Nanobody replacements against a KTSC domain

Target, a KTSC domain: MKRQKVLSPTIRSIGWSSDYNVLEVEFINNFIYQYYYITKSKYLNLMHSPSIETGLLYLGKIHPYRRVFP

Starting binder, a 125-residue nanobody: EVQLVESGGGLVQPGGSLRLSCAASGFTISNDLMAWFRQAPGKEREGVSGINTGSGYTYYADSVKGRFTISSDNAKNTVYLQMNSLRPEDTAVYYCARYDFSDGATYRGDPKLYWGKGTLVTVSS

A model of the two together, with the target as the first chain:
Amino acid sequence: MKRQKVLSPTIRSIGWSSDYNVLEVEFINNFIYQYYYITKSKYLNLMHSPSIETGLLYLGKIHPYRRVFP
Amino acid sequence: EVQLVESGGGLVQPGGSLRLSCAASGFTISNDLMAWFRQAPGKEREGVSGINTGSGYTYYADSVKGRFTISSDNAKNTVYLQMNSLRPEDTAVYYCARYDFSDGATYRGDPKLYWGKGTLVTVSS
């Protein structure tokens, strides 16, 4: 999945796949997580959030997520 | 062998209703991430609805909220999509899918899903 760098103290990059409705997040400690059932509107709202890390915490309370390994 | 078999598609008039079924075999539905996707002719595949069959939480694309309802009957090993107030824009092949985590927690690149073969829904006068 293609990811873009973001301005965040804990997140290095974020990607989103419309084909699978999956958000993929790479953290600065090199952990990679996938969040499932993420619609385009939720992805865009996250990327325009004043605090991406806070927005992601909220998504993780609602959406299932799983750590994936490089 | 995991298999997903969709049924319940057909021709329906605008404003009508259909219920799609996704019968699962090769695993027992218990704590699974399952979904419906659709693909209209000449368009990219899009997510329609999802369910966590363990927790019961459901997820919907904005375009179907209030009209479509996903559910599971774990005892029958089946996931359903109730489609009400159908519109011509809902015309598509509908696919049942299951996110595959069975080969461990290690994936690189795109997520792996099991897909059904699809069922055609046509909404037309």

The site spans target strands (Val22, Tyr36, Arg66), loops (Tyr20, Tyr37, His63, Pro64, Phe69) and helical residues (Ser41, Ile62). At the start, binder Leu33, Tyr59 and Tyr99 gather around target Tyr37, which also forms hydrogen bonds with the backbone of binder Met34 and Ile51. Target Tyr20 lies against the binder's framework and CDR3, and CDR3 reaches on to target Arg66 and Phe69.

All structures and binding effects here are computed, not measured, and may be mistaken. Numbering is sequential along each chain, not an antibody scheme. Every replacement is in the binder, and each round builds on the reference, the best design so far.

1. Assessed G50S, F101I and Y107F; the binder is predicted to underperform the reference by far. In the reference, CDR2 Gly50 grazes target Tyr37, CDR3 Phe101 packs against target Tyr36 and Arg66, and CDR3 Tyr107 brushes target Val68 and Phe69. The variant has no reliable pose, so its contacts are unknown and no single replacement can be blamed.

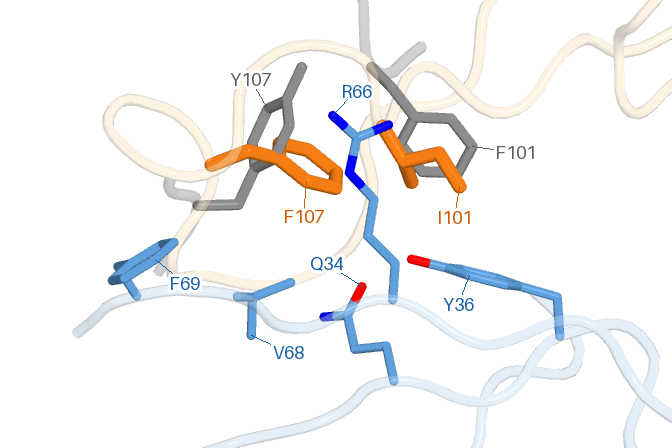
F101I and Y107F, laid onto the earlier pose near target Tyr36, Arg66 and Phe69, with old side chains gray, new ones orange and target residues blue. Each close-up shows one of several predicted models, with close polar atoms joined by dashes; the text counts only contacts that most of the models share.

2. Entry — L33F, G50Y and D110G: a large predicted regression from the reference. CDR1 Leu33 ordinarily rests against target Tyr36, Tyr37 and Pro64, and CDR3 Asp110 against target Tyr20. Two new rings near Tyr37 could crowd the site, while glycine at 110 could loosen the loop. No dependable pose emerges to distinguish these possibilities.

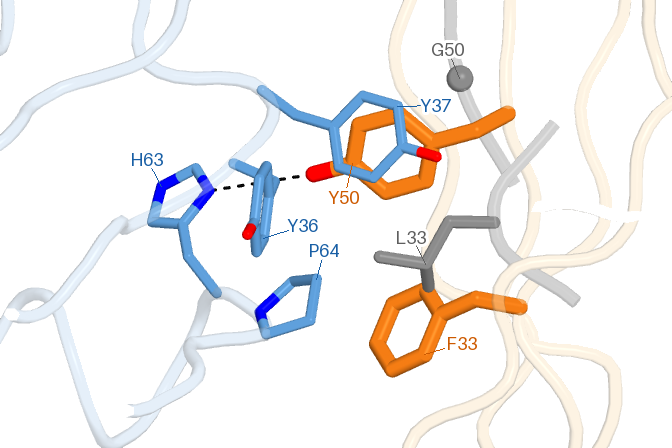
L33F and G50Y with target Tyr36, Tyr37, His63 and Pro64.

3. For the Y59N variant, we'd expect binding to be far weaker than the reference's. Tyr59, in CDR2, packs against target Tyr37, Ile62, His63 and Pro64 and hydrogen-bonds to the Ile62 backbone. The variant cannot be placed with confidence. Asparagine can form hydrogen bonds too, but probably lacks the reach and broad face to cover this patch.

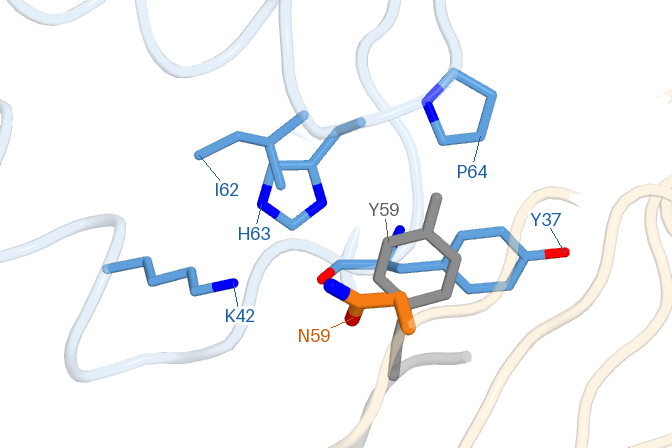
Y59N with target Tyr37, Ile62, His63 and Pro64.

4. The set I51P, G104E and T106L is likely to be strongly detrimental to binding, relative to the reference. CDR2 Ile51 makes a backbone hydrogen bond to target Tyr37; in CDR3, Gly104 skims target Arg66 and Thr106 leans on target Phe69. Proline lacks an amide hydrogen and restricts the backbone, so it might disturb that bond, but the pose is uncertain and the three effects are inseparable.

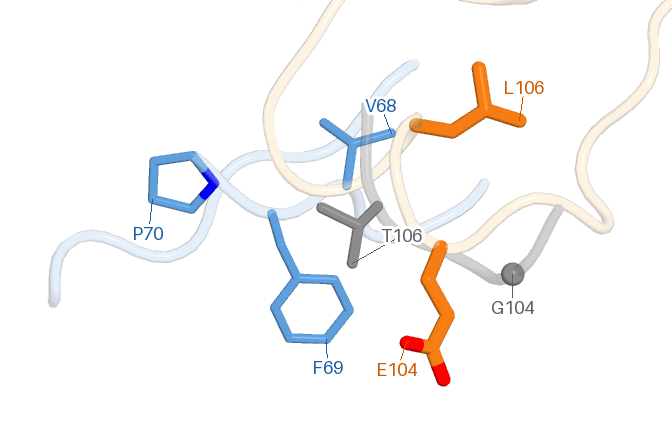
T106L and G104E, laid onto the earlier pose, with target Val68, Phe69 and Pro70.

5. Assessed Y59N with A105N; the binder is predicted to underperform the reference. The ring at 59 is again removed, and CDR3 Ala105, which sits against target Phe69, becomes larger and polar. The deficit is less severe than with Y59N alone, but neither variant has a trustworthy pose, so contacts cannot explain the difference.

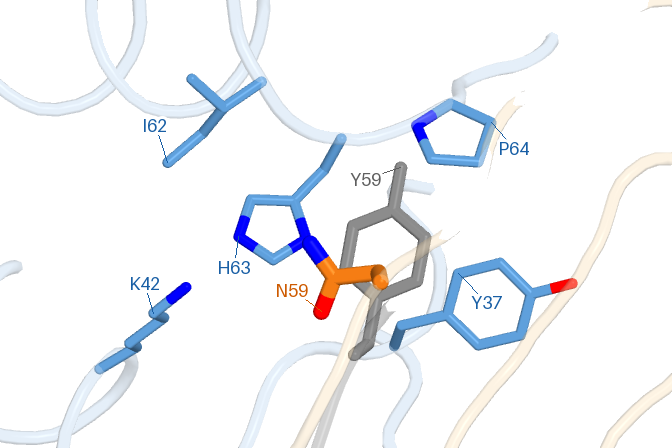
Y59N with target Tyr37, Lys42, Ile62, His63 and Pro64.

6. Entry — G50A and Y107N: a steep computed regression from the reference. Both original residues touch the target only lightly, Gly50 at Tyr37 and Tyr107 at Val68 and Phe69, yet the variant finds no convincing pose. Even a methyl group may be too much at 50, although the change at 107 could also be responsible.

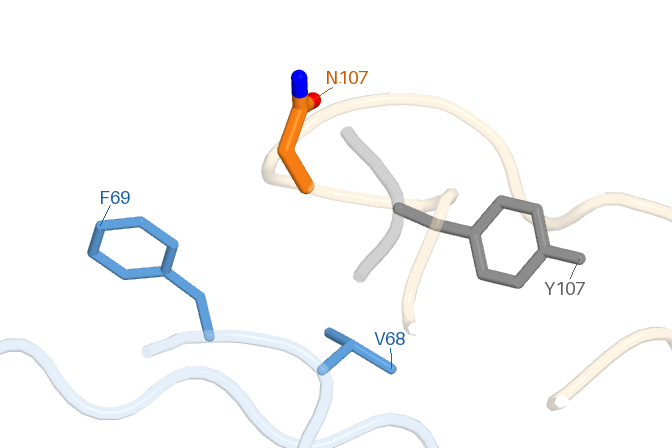
Y107N with target Val68 and Phe69.

7. For the F101L variant, we'd expect binding to be stronger than the reference's. Leucine keeps phenylalanine's packing against target Tyr36 and Arg66 and adds a backbone hydrogen bond to Arg66, while binder Arg108 loses contact with target Pro70. A smaller hydrophobic side chain may let the backbone settle closer. F101L is carried forward; in this new reference, binder Tyr107 also engages the target more fully and binder Pro111 reaches target Met1.

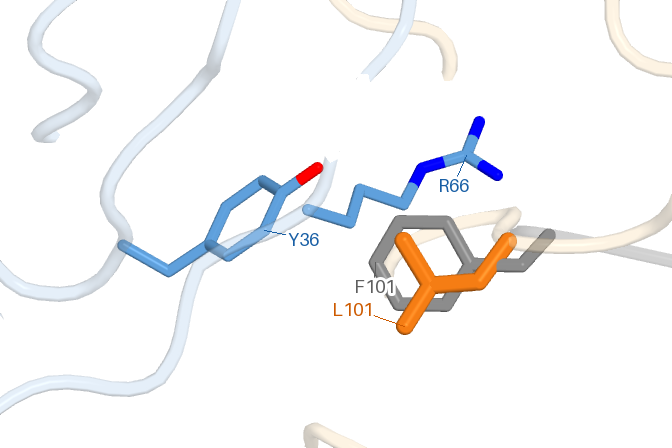
F101L with target Tyr36 and Arg66.

8. P111F is likely to be detrimental to binding, relative to the reference. At this CDR3 position, phenylalanine meets the same target residues as proline: Met1, Tyr20 and Val22. Elsewhere, binder framework Glu44 loses a hydrogen bond to target Ser18. The large ring gains no new partner and may nudge the neighbouring interface out of place.

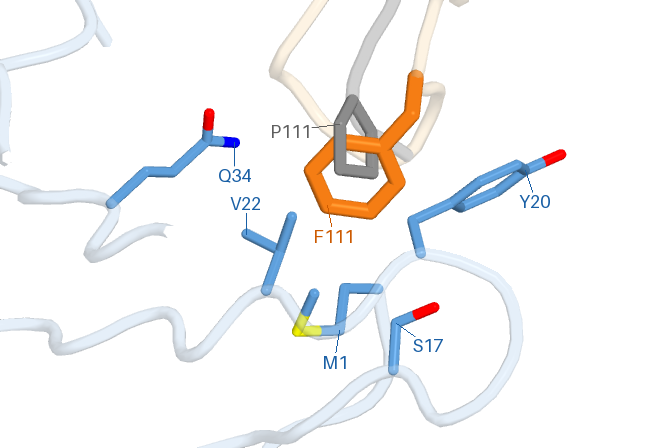
P111F with target Met1, Tyr20 and Val22.

9. Assessed Y99L, L101H and Y107I; the binder is predicted to fall far short of the reference. CDR3 Tyr99 hydrogen-bonds to the backbone of target Tyr20 and packs against Val22, Tyr36 and Tyr37. Tyr107 now hydrogen-bonds to target Arg3 and lies against Glu24, Ile32, Val68 and Phe69. The variant removes both tyrosines and puts a polar ring against target Tyr36 and Arg66. With no credible pose, the cost cannot be apportioned.

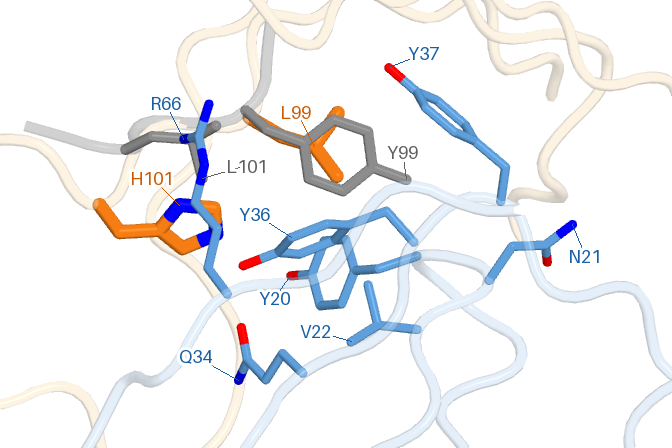
Y99L and L101H with target Tyr20, Val22, Tyr36, Tyr37 and Arg66.

10. Entry — L33W: a large predicted regression from the reference. Leucine fits among target Tyr36, Tyr37 and Pro64, whereas the tryptophan variant has no settled pose. The space probably suits a compact aliphatic side chain better than a ring, consistent with the round that included L33F.

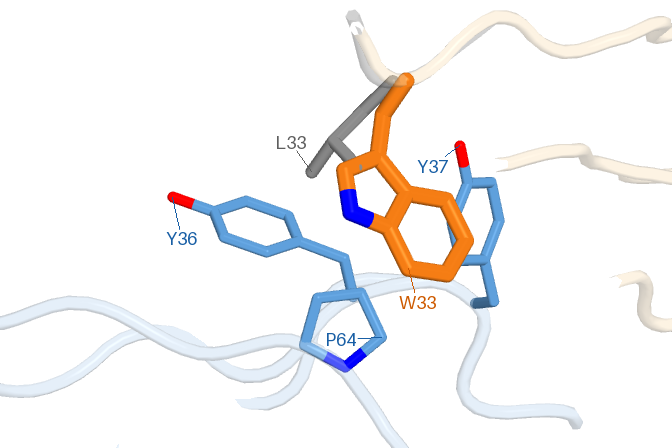
L33W, laid onto the earlier pose, with target Tyr36, Tyr37 and Pro64.

11. For the M34W, I51H and Y99F variant, we'd expect binding to be far weaker than the reference's. CDR1 position 34 and CDR2 position 51 keep their backbone hydrogen bonds to target Tyr37. Phe99 still packs against target Val22 and Tyr36, but loses Tyr37 and, lacking a hydroxyl, the bond to the Tyr20 backbone. The pose shifts, separating binder Glu44, Asp62 and Leu101 from target Ser18, Ser41 and Tyr36, respectively. The hydroxyl may be an anchor, though the other two replacements could also drive the shift.

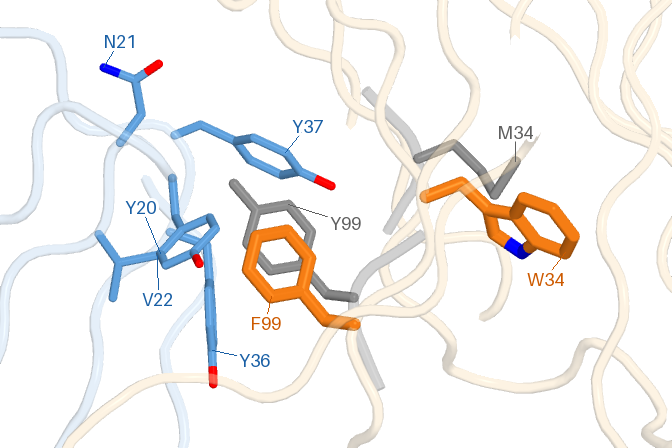
Y99F and M34W with target Tyr20, Val22, Tyr36 and Tyr37.

12. G50I is likely to be highly detrimental to binding, relative to the reference. Glycine's slight contact with target Tyr37 gives way to an unresolved pose. Here position 50 changes alone, and the result agrees with the sets containing serine, tyrosine or alanine there. Glycine plausibly leaves room for Tyr37, or permits a backbone shape that the binder needs.

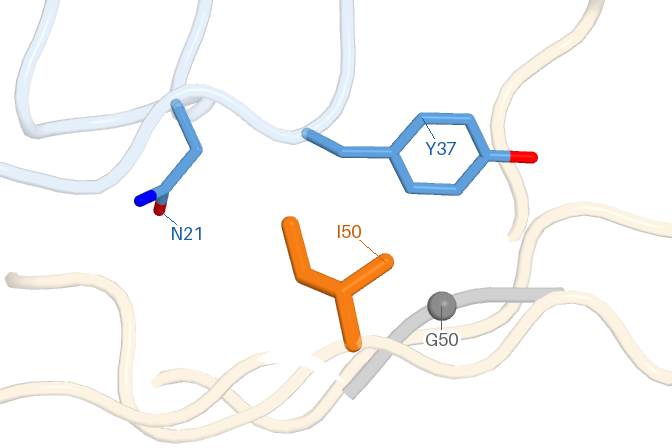
G50I with target Asn21 and Tyr37.

13. Assessed N52D, Y57N and Y107G; the binder is predicted to outperform the reference. In CDR2, Asp52 grazes target Pro64 as well as the Tyr37 that asparagine touched, and Asn57 gives up tyrosine's faint contact with target Ile62. Gly107 loses the hydrogen bond to target Arg3 and the packing around it, only brushing Glu24 and Phe69. Binder Arg45 also loses its bond to the backbone of target Asp19. These mostly diminished contacts do not explain the gain, and no replacement can be credited alone. All three are carried forward.

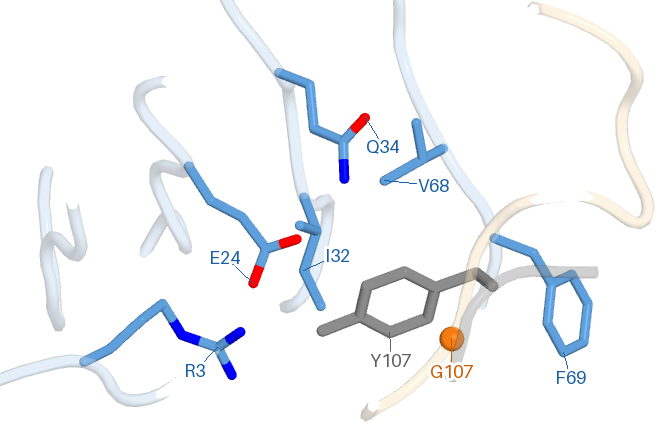
Y107G with target Arg3, Glu24, Ile32, Val68 and Phe69.

14. Entry — I51F, Y59F and L101M: a large computed regression from the reference. Phenylalanine at 59 keeps the ring but removes the hydroxyl available to the backbone of target Ile62. Position 51, whose backbone bonds to target Tyr37, gains bulk, and a more flexible chain replaces the leucine against target Tyr36 and Arg66. No reliable pose results, and the hydroxyl's loss is only one candidate cause.

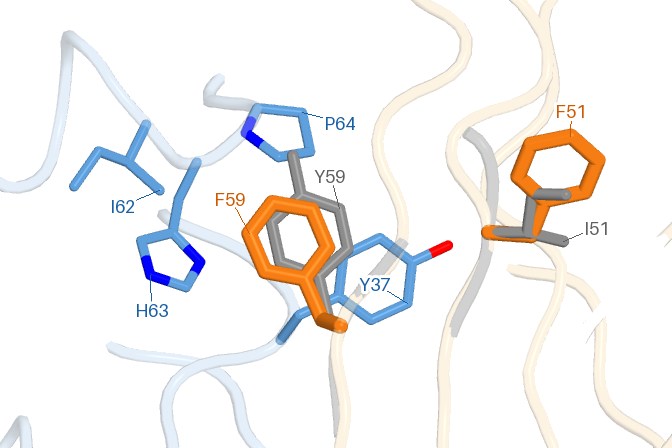
Y59F and I51F, laid onto the earlier pose, with target Tyr37, Ile62, His63 and Pro64.

15. For the G50S, T106P and P111R variant, we'd expect binding to be much weaker than the reference's. Thr106 now rests on target Val68, and Pro111 on target Met1, Tyr20 and Val22. The variant again adds a side chain at 50, constrains CDR3 at 106 and brings a charge to a largely hydrophobic patch. Any of these could account for its uncertain placement.

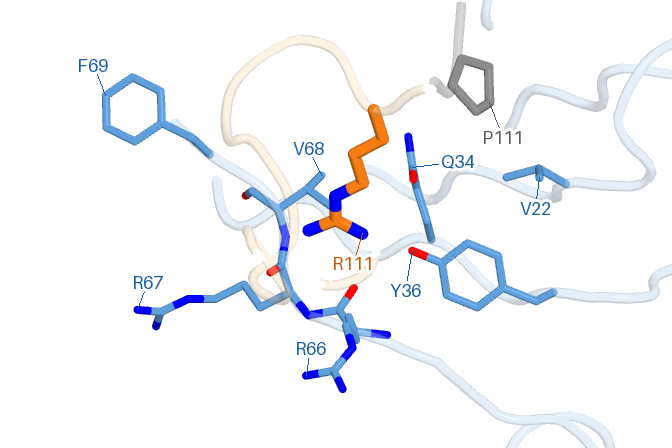
P111R, laid onto the earlier pose, with target Val22, Gln34, Tyr36 and Arg66.

16. The pair T106Q and P111I is likely to be beneficial for binding, relative to the reference. Gln106 trades threonine's packing on target Val68 for light contact with Val68 and Phe69. Ile111 keeps proline's target partners, Met1, Tyr20 and Val22, while binder Asp110 leaves Tyr20. Isoleucine may fill this patch without phenylalanine's bulk, but the contacts do not establish that, and neither replacement is tested alone. Both are carried forward.

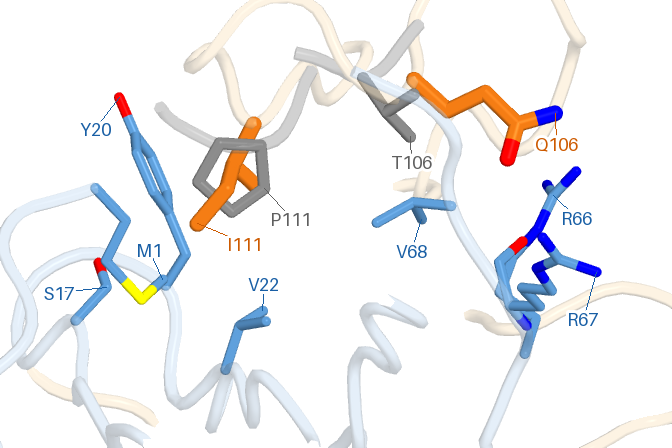
P111I and T106Q with target Met1, Tyr20, Val22 and Val68.

The best design overall comes from round 16 and carries N52D, Y57N, F101L, T106Q, Y107G and P111I. It is predicted to bind far better than the start, with a confidently modelled interface.

Final binder: EVQLVESGGGLVQPGGSLRLSCAASGFTISNDLMAWFRQAPGKEREGVSGIDTGSGNTYYADSVKGRFTISSDNAKNTVYLQMNSLRPEDTAVYYCARYDLSDGAQGRGDIKLYWGKGTLVTVSS

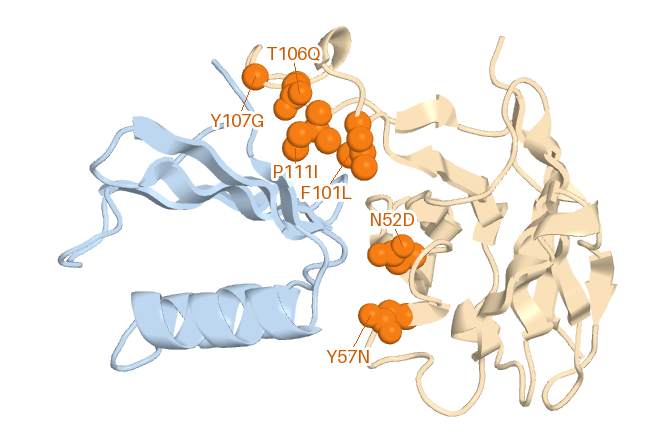
The final complex, with the target pale blue, the binder pale orange and side chains that differ from the start as orange spheres.

For this target, the predictions favor preserving the binder's fit around target Tyr37: compact Leu33, no side chain at 50, backbone hydrogen bonds from 34 and 51, and tyrosines at 59 and 99, which combine broad packing with bonds to the target backbone. The evidence is most direct at 33, 50 and 59. Binder Phe37, Leu113 and Trp115 supply hydrophobic cover for target Tyr20, and binder Asp62 hydrogen-bonds to target Ser41.

In CDR3, the predictions favor medium aliphatic side chains: leucine at 101 against target Tyr36 and Arg66 and, less certainly, isoleucine at 111 against target Met1, Tyr20 and Val22. The final model also pairs binder Asp103 with target Arg66 in a salt bridge, and links the backbones of binder Gly107 and Gly109 to those of target Phe69 and Met1. Binder Glu44 remains near the like charge of target Asp19, and no round tests relieving this. The predictions argue against large rings at 33 or 111, added bulk at 50, and a short polar side chain at 59.